# Fitting an antibody Fv to the ChsH2 C-terminal OB-fold domain-containing protein

The antibody covers a patch of short strands and adjoining loops on the ChsH2 C-terminal OB-fold domain-containing protein. This surface mixes basic side chains near a group of cysteines with some aliphatic residues and an acidic turn.

Target sequence: MASFEAFACGGCKSLFARRHICCRRCGTPTVLPISLSGRGTLTSFTTIRVPPTVFLGQDPYDIAVIDLDEGLRVTARLMVPEGREAAIGDPAIFDEMLSYGPVFRLI

Starting Fv: VH: EVQLVESGGGLVQPGGSLRLSCAASGFTIGSAWMNWVRQAPGKGLEWVGEINLFTNYRTTHYAESVKGRFTISRDDSKNSLYLQMNSLKTEDTAVYYCARLVYDDRSSGSVEQYMDPWGQGTTVTVSS VL: DIVMTQTPLSLSVTPGQPASISCKSSQSLLNRDGVAFLNWVLQKPGQSPQRLIYEGSNLASGVPDRFSGSGSGTDFTLKISRVEAEDVGVYYCMQFLQSLTFGQGTKLEIK

Co-folded model of the target and the binder:
């Protein structure tokens, strides 16, 4: 099971999905890599019917906003198992990082 | 429900040692910065120390008053936080709370950051 | 460390009257976007602390709207528009820009 790689400010404890030289919230230079659980909840989603070229052959697909358990909000592709319907508040878990961003699946 | 329960407090002589435990339920203890905060009788709140989230390298920080004597650790398999207190002094007499530092960047345009939950506290008395 | 100073340390209020508590920090608690790294918590008699206000002025979920927070930089104020019996306890400001520090506390009592 893959962990979600992220970053934390050693000072104010803010979380970031991307590395920064200095904390974007408090300005301190103590931003450290961390591994998050990859567990979170679905806060919104939408279905993409006409994908960018990189997604050709995957029509339709879902994009979601996931609130991770640790408090970091991420935008990701959502994999919905056959026969399931996504609903706000559903638990989701990080699956893998692809070239265009993270992928989560419903659990 | 999200809950923290401290245990392990008691009476100990100066120079002694004591280990406090903090059991978490309703959330994964490694998903947040965890803190120990103490309150001496009739006094205000004093931060003791912290331990970071899930990471390949666990980082702890301590107040100057306890640095070198206290050690914070976490056992993820038991979902528990610990405070090992060595070389105890009468000044360490207090109610000890564990508390979660919530970071929530999930609200658009706003970050919520606060201490919740707090445990009920466990009392440490250092007296001869 | 950032020193947090509260005034008054004790406050006795007639029910229904307003109350005001000041908190001053030894350095600015604002980031470049004007966000304040300051919270208020309440410790009721015999209880552990509970959250009231975050980022200087935002009410935490479940907190009555008679509570409000204001201020910026180094000067912050907690106000209760109409004090009720259930508001009794010790109020602390705290900062989280660096290692956590608390004000000394302000004990609120009913007259």
């Amino acid at each position: 099971m893959a962990s979600f790689e992220a970053f934390a400010c050693g000072g104010c404890k803010s979380l970031f999905a991307r590395r920064h030289i200095c904390c974007r919230r408090c300005g301190t230079p103590t931003v450290l890599p961390i591994s998050l659980s990859g567990r979170g909840t679905l806060t919104s989603f939408t279905t993409i019917r006409v994908p960018p070229t990189v997604f050709l052959g995957q029509d339709p697909y879902d994009i979601a906003v996931i609130d991770l358990d640790e408090g970091l909000r991420v935008t990701a592709r959502l994999m919905v198992p056959e026969g399931r319907e996504a609903a706000i508040g559903d638990p989701a878990i990080f699956d893998e990082m692809l070239s265009y961003g993270p992928v989560f699946r419903l659990i | 429900e999200v809950q923290l329960v401290e245990s392990g407090g008691g009476l100990v002589q100066p120079g002694g040692s004591l280990r406090l435990s903090c059991a978490a339920s309703g959330f994964t203890i490694g998903s947040a910065w965890m803190n120990w905060v103490r309150q001496a009788p009739g006094k205000g709140l004093e931060w003791v120390g912290e331990i970071n989230l899930f990471t390949n390298y666990r980082t702890t920080h301590y107040a100057e008053s306890v640095k070198g004597r206290f050690t914070i650790s976490r056992d993820d398999s038991k979902n528990s936080l610990y405070l090992q207190m060595n070389s105890l002094k009468t000044e360490d007499t207090a109610v000890y709370y564990c508390a979660r530092l919530v970071y929530d960047d999930r609200s658009s345009g706003s970050v919520e950051q606060y201490m919740d939950p707090w445990g009920q506290g466990t009392t440490v008395t250092v007296s001869s | 460390d950032i020193v947090m100073t509260q005034t008054p340390l004790s406050l006795s209020v007639t029910p229904g009257q307003p109350a005001s508590i000041s908190c001053k920090s030894s350095q600015s608690l604002l980031n470049r976007d004007g966000v304040a790294f300051l919270n208020w918590v309440l410790q009721k008699p015999g209880q552990s602390p509970q959250r009231l206000i975050y980022e200087g002025s935002n009410l935490a979920s479940g907190v009555p709207d008679r509570f409000s927070g204001s201020g910026s930089g180094t000067d912050f104020t907690l106000k209760i528009s109409r004090v009720e019996a259930e508001d009794v306890g010790v109020y602390y400001c705290m900062q989280f820009l660096q290692s956590l520090t608390f004000g000394q506390g302000t004990k609120l009592e009913i007259k």

Binder residues carry H: for the heavy chain or L: for the light chain, and target residues have no prefix. Numbering runs sequentially along each chain and follows no antibody scheme. Structures and outcomes alike are computed, not measured, with each edit's effect inferred from how a structure prediction rates the interface.

## 1. Valine in place of H:Tyr103

With valine in place of H:Tyr103, predicted binding is reduced. The CDR-H3 tyrosine lies across Ser14, Leu15 and Gly71, spanning a strand and its neighbor. The variant cannot be placed with confidence, perhaps because a short, branched side chain cannot cover that span. The starting design remains the incumbent.

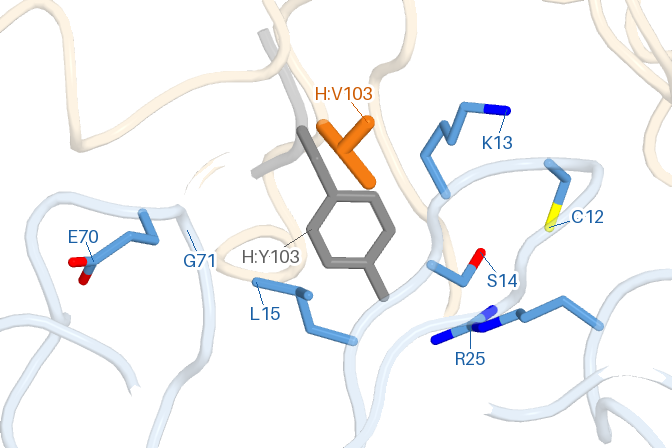
Valine (orange) in place of H:Tyr103 (gray), with target residues including Ser14, Leu15 and Gly71 in blue. Each close-up shows one of several predicted models, with close polar atoms joined by dashes; the text goes by what most predictions agree on, which may be fewer bonds.

## 2. Arginine in place of H:Tyr103

Arginine at the same position comes out far behind in the prediction. Again there is no reliable model of the complex. Arginine has ample reach, so the two variants together suggest that the patch around Leu15 prefers a flat, uncharged ring. The tyrosine stays.

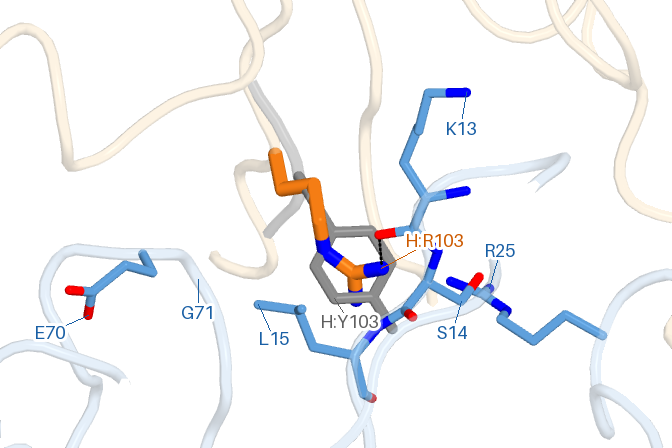
Arginine in place of H:Tyr103, shown with Ser14, Leu15, Glu70 and Gly71.

## 3. Tyrosine in place of H:Phe54

Tyrosine in place of H:Phe54, in CDR-H2, is favored by the calculation. Phenylalanine only grazes Ile34 and Ser35, whereas tyrosine settles against Leu36, Ser37 and Glu70. The added hydroxyl plausibly suits this fairly polar spot, where a strand gives way to a loop. This variant becomes the incumbent.

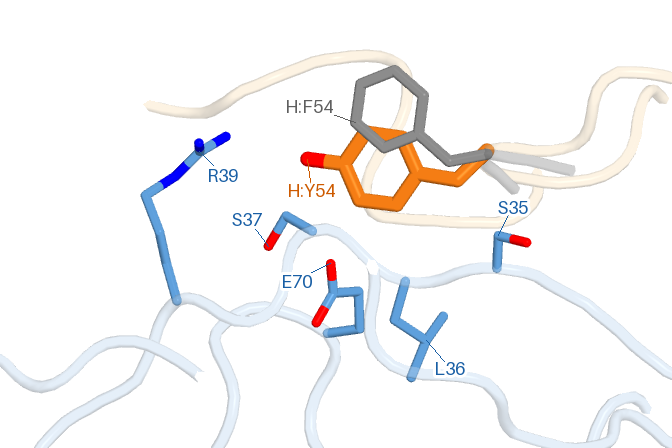
Tyrosine in place of H:Phe54, shown with Ser35, Leu36, Ser37 and Glu70.

## 4. Alanine in place of L:Asn31

Putting alanine in place of L:Asn31 brings a predicted gain, and the edit is kept. The CDR-L1 asparagine rests on Arg25 and hydrogen-bonds to its backbone, while alanine hardly reaches it. Its neighbors take over: L:Arg32 now lies against Arg25 with a main-chain hydrogen bond, and L:Asp33 forms a salt bridge to it. The smaller residue seems to let the loop engage that arginine more fully.

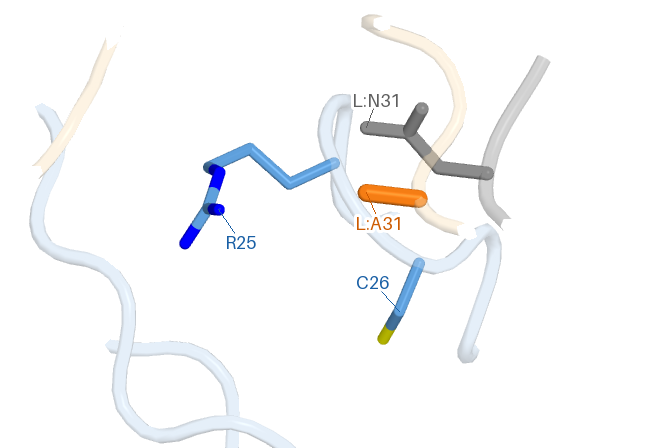
Alanine in place of L:Asn31, shown with Arg25 and Cys26.

## 5. Valine in place of H:Leu101

Valine in place of H:Leu101 is disfavored by the calculation and set aside. The CDR-H3 leucine leans on Lys13, but valine holds no consistent contact with the target. Being a carbon shorter, it probably falls short of the lysine's aliphatic stem.

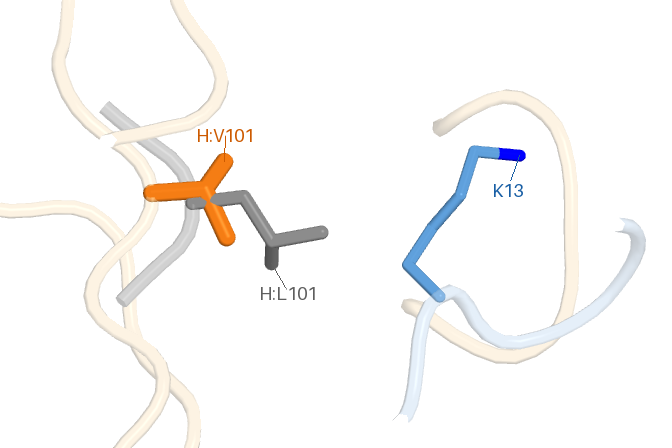
Valine in place of H:Leu101, shown with Lys13.

## 6. Glutamate in place of H:Trp33

A large predicted loss follows from glutamate in place of H:Trp33. The CDR-H1 indole sits against Lys13, and without it the Fv finds no dependable orientation. An acid beside a lysine may look attractive, but Lys13 already pairs with H:Glu50. The edit likely removes a broad nonpolar surface while crowding negative charges together.

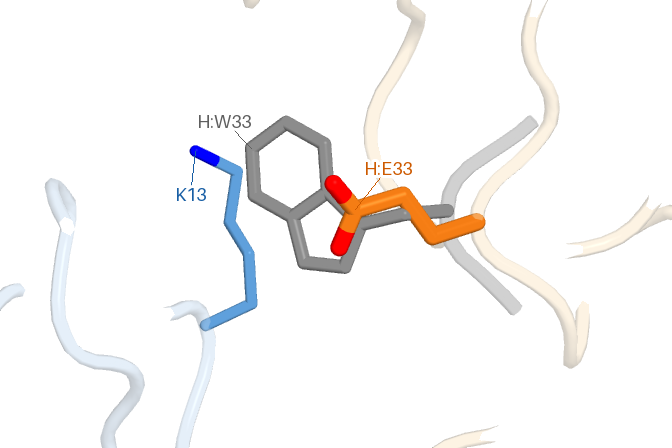
Glutamate in place of H:Trp33, with the variant laid onto the earlier design's pose beside Lys13.

## 7. Arginine in place of L:Phe37

Predicted binding is sharply reduced by arginine in place of L:Phe37. This CDR-L1 ring covers Cys12, Arg25 and Cys26, and the variant's placement is too uncertain to assign contacts. Presumably a cation is a poor partner for the cysteines and is repelled by Arg25. The incumbent stands.

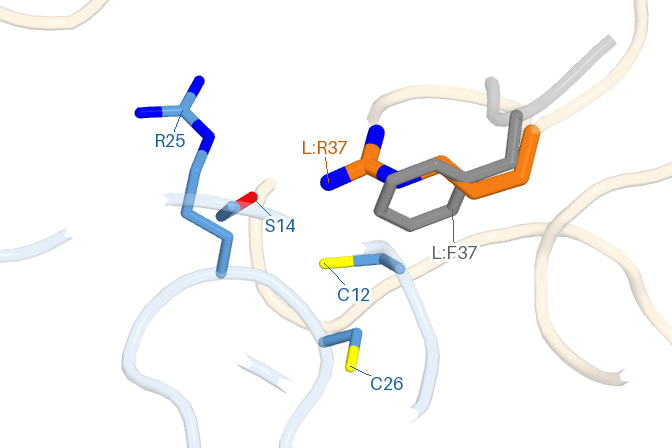
Arginine in place of L:Phe37, shown with Cys12, Arg25 and Cys26.

## 8. Arginine in place of H:Asp104

The variant with arginine in place of H:Asp104 comes out ahead in the prediction and becomes the incumbent. Either residue merely brushes Gly71, so direct contacts do not explain the result. Next door in CDR-H3, however, H:Asp105 gains packing against Leu72 and Arg73 and a hydrogen bond to the Arg73 backbone. The charge reversal may act by changing how the loop sits.

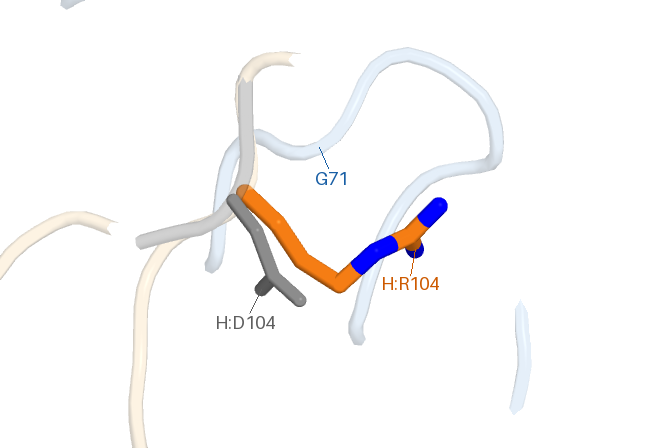
Arginine in place of H:Asp104, shown with Gly71.

## 9. Asparagine in place of H:Tyr54

With asparagine in place of H:Tyr54, predicted binding is improved. In the incumbent, the tyrosine by now lies along Ser35, Leu36 and Ser37, hydrogen-bonding to their backbone. Asparagine exchanges this for a main-chain hydrogen bond with Ser35, while H:Leu53 gains contact with Leu15 and H:Thr55 with Ile34.

The order at this position is thus asparagine, tyrosine, phenylalanine. One reading is that polarity helps, and that a compact residue also lets CDR-H2 lie closer to the strand. Asparagine is carried forward.

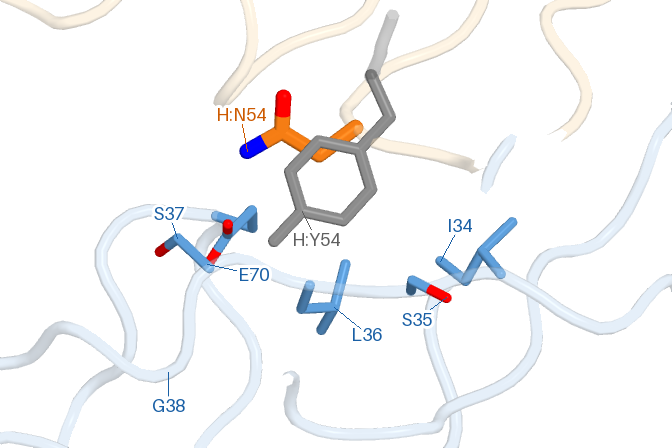
Asparagine in place of H:Tyr54, shown with Ile34, Ser35, Leu36 and Ser37.

## 10. Aspartate in place of H:Gln113

The calculation strongly disfavors aspartate in place of H:Gln113. The CDR-H3 glutamine hydrogen-bonds to the Cys12 backbone and to Arg25, whereas the variant yields no trustworthy arrangement. Aspartate is shorter and lacks the amide's donor group, which probably outweighs any attraction to the arginine. Glutamine stays.

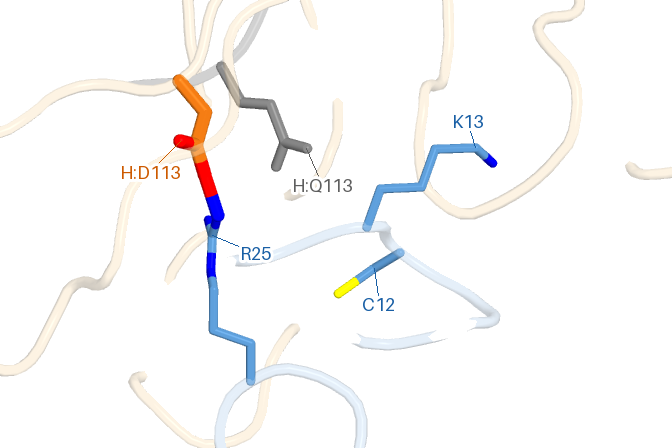
Aspartate in place of H:Gln113, shown with Cys12, Lys13 and Arg25.

## 11. Tyrosine in place of H:Trp33

Tyrosine in place of H:Trp33 gives a predicted loss, though a milder one than glutamate does. Both rings rest on Lys13, so the contacts alone do not separate them. The larger indole may simply cover the lysine better, and it is retained.

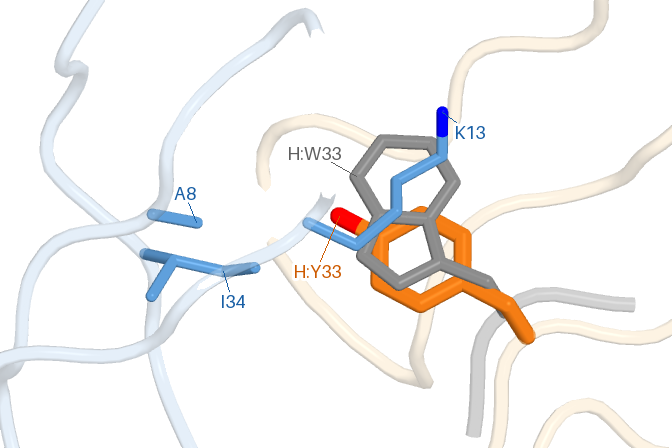
Tyrosine in place of H:Trp33, shown with Ala8, Lys13 and Ile34.

## 12. Arginine in place of H:Ser31

Predicted binding is essentially unchanged with arginine in place of H:Ser31. The CDR-H1 serine touches Asp69 and Glu70. Arginine keeps those contacts, adds a salt bridge to Asp69 and reaches Ser37 with a hydrogen bond. It also approaches the like-charged Arg39, and H:Leu53 loses Leu15, so benefits and costs may cancel. The incumbent keeps its serine.

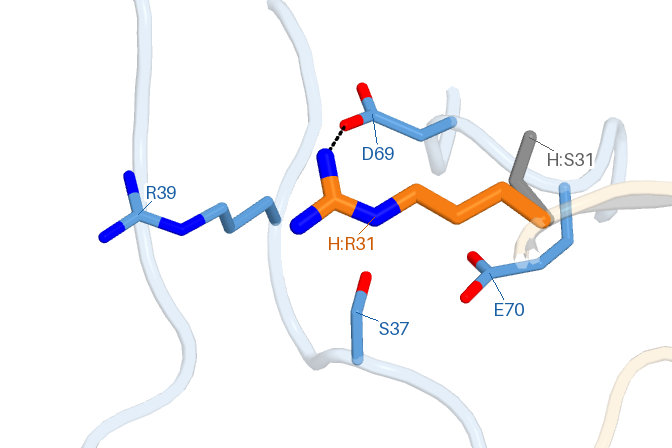
Arginine in place of H:Ser31, shown with Ser37, Arg39, Asp69 and Glu70.

## 13. Tyrosine in place of H:Asp105

Tyrosine in place of H:Asp105 falls far behind in the prediction and is dropped. It still lies against Leu72 and Arg73, but the main-chain pairing with Gly71 and the hydrogen bond to the Arg73 backbone disappear. CDR-H2 also changes: H:Asn54 engages Ile34 and Ser35 more closely, while H:Leu53 and H:Thr55 lose Leu15 and Ile34. Packing apparently cannot replace hydrogen bonding along this strand.

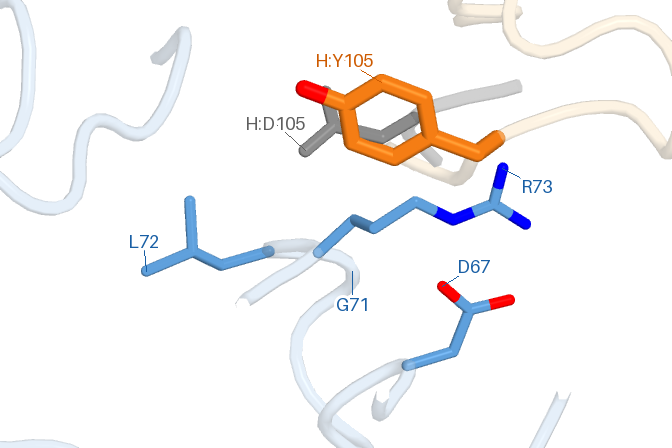
Tyrosine in place of H:Asp105, shown with Gly71, Leu72 and Arg73.

## 14. Histidine in place of L:Leu97

Histidine in place of L:Leu97, in CDR-L3, comes out about level in the prediction. Both side chains meet Cys26, although the variant lacks the main-chain hydrogen bond to Cys12. The position appears to tolerate the swap, but leucine stays.

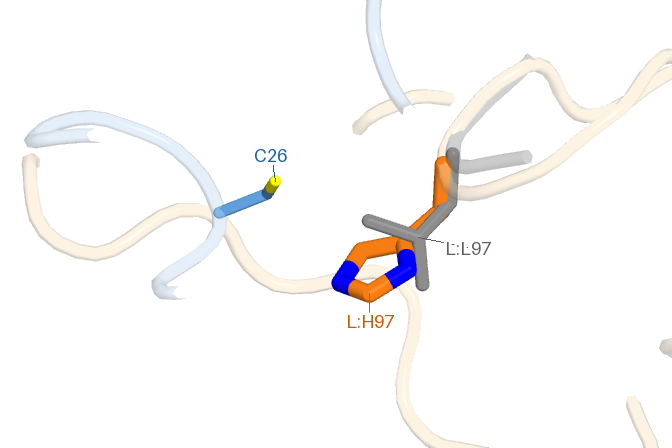
Histidine in place of L:Leu97, shown with Cys26.

## The resulting design

The best variant of the series has asparagine in place of H:Phe54, arginine in place of H:Asp104 and alanine in place of L:Asn31. Its predicted binding is greatly improved over the start, and its interface is modelled with moderate confidence.

Final Fv: VH: EVQLVESGGGLVQPGGSLRLSCAASGFTIGSAWMNWVRQAPGKGLEWVGEINLNTNYRTTHYAESVKGRFTISRDDSKNSLYLQMNSLKTEDTAVYYCARLVYRDRSSGSVEQYMDPWGQGTTVTVSS VL: DIVMTQTPLSLSVTPGQPASISCKSSQSLLARDGVAFLNWVLQKPGQSPQRLIYEGSNLASGVPDRFSGSGSGTDFTLKISRVEAEDVGVYYCMQFLQSLTFGQGTKLEIK

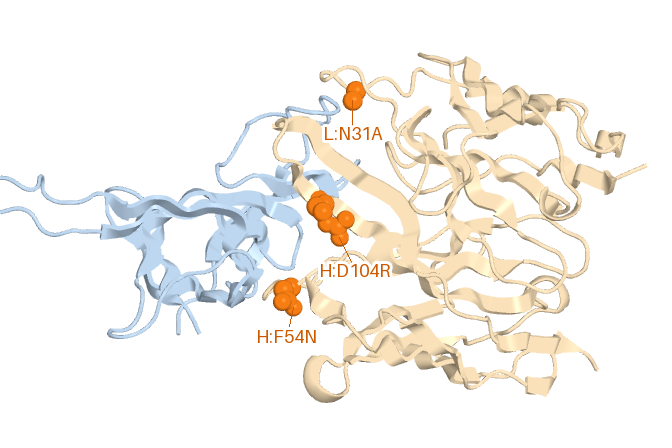
The whole final complex, with the target in pale blue, the binder in pale orange and the side chains that differ from the start as orange spheres.

## What this target wants from a binder

The predictions favor surrounding the target's basic side chains with both nonpolar surface and a countercharge. Lys13 takes a large aromatic at H:33, leucine's reach at H:101 and a salt bridge from H:Glu50. Arg25 and the nearby cysteines take phenylalanine at L:37, a long amide at H:113 and the carboxylate of L:Asp33. The last comes into play with a small residue at L:31.

Along the strands, the calculation prefers tyrosine at H:103 over Ser14 and Leu15, a compact polar residue at H:54 beside Ser35, and aspartate at H:105 bonding to the backbone of Gly71 and Arg73. Arginine at H:104 seems to help indirectly, while H:31 and L:97 each tolerate the alternative tried.

The predictions argue against shrinking the side chains around Lys13, replacing the aromatics at H:33, H:103 and L:37 or the amide at H:113 with charged groups, and trading the hydrogen bonds of H:Asp105 for bulk.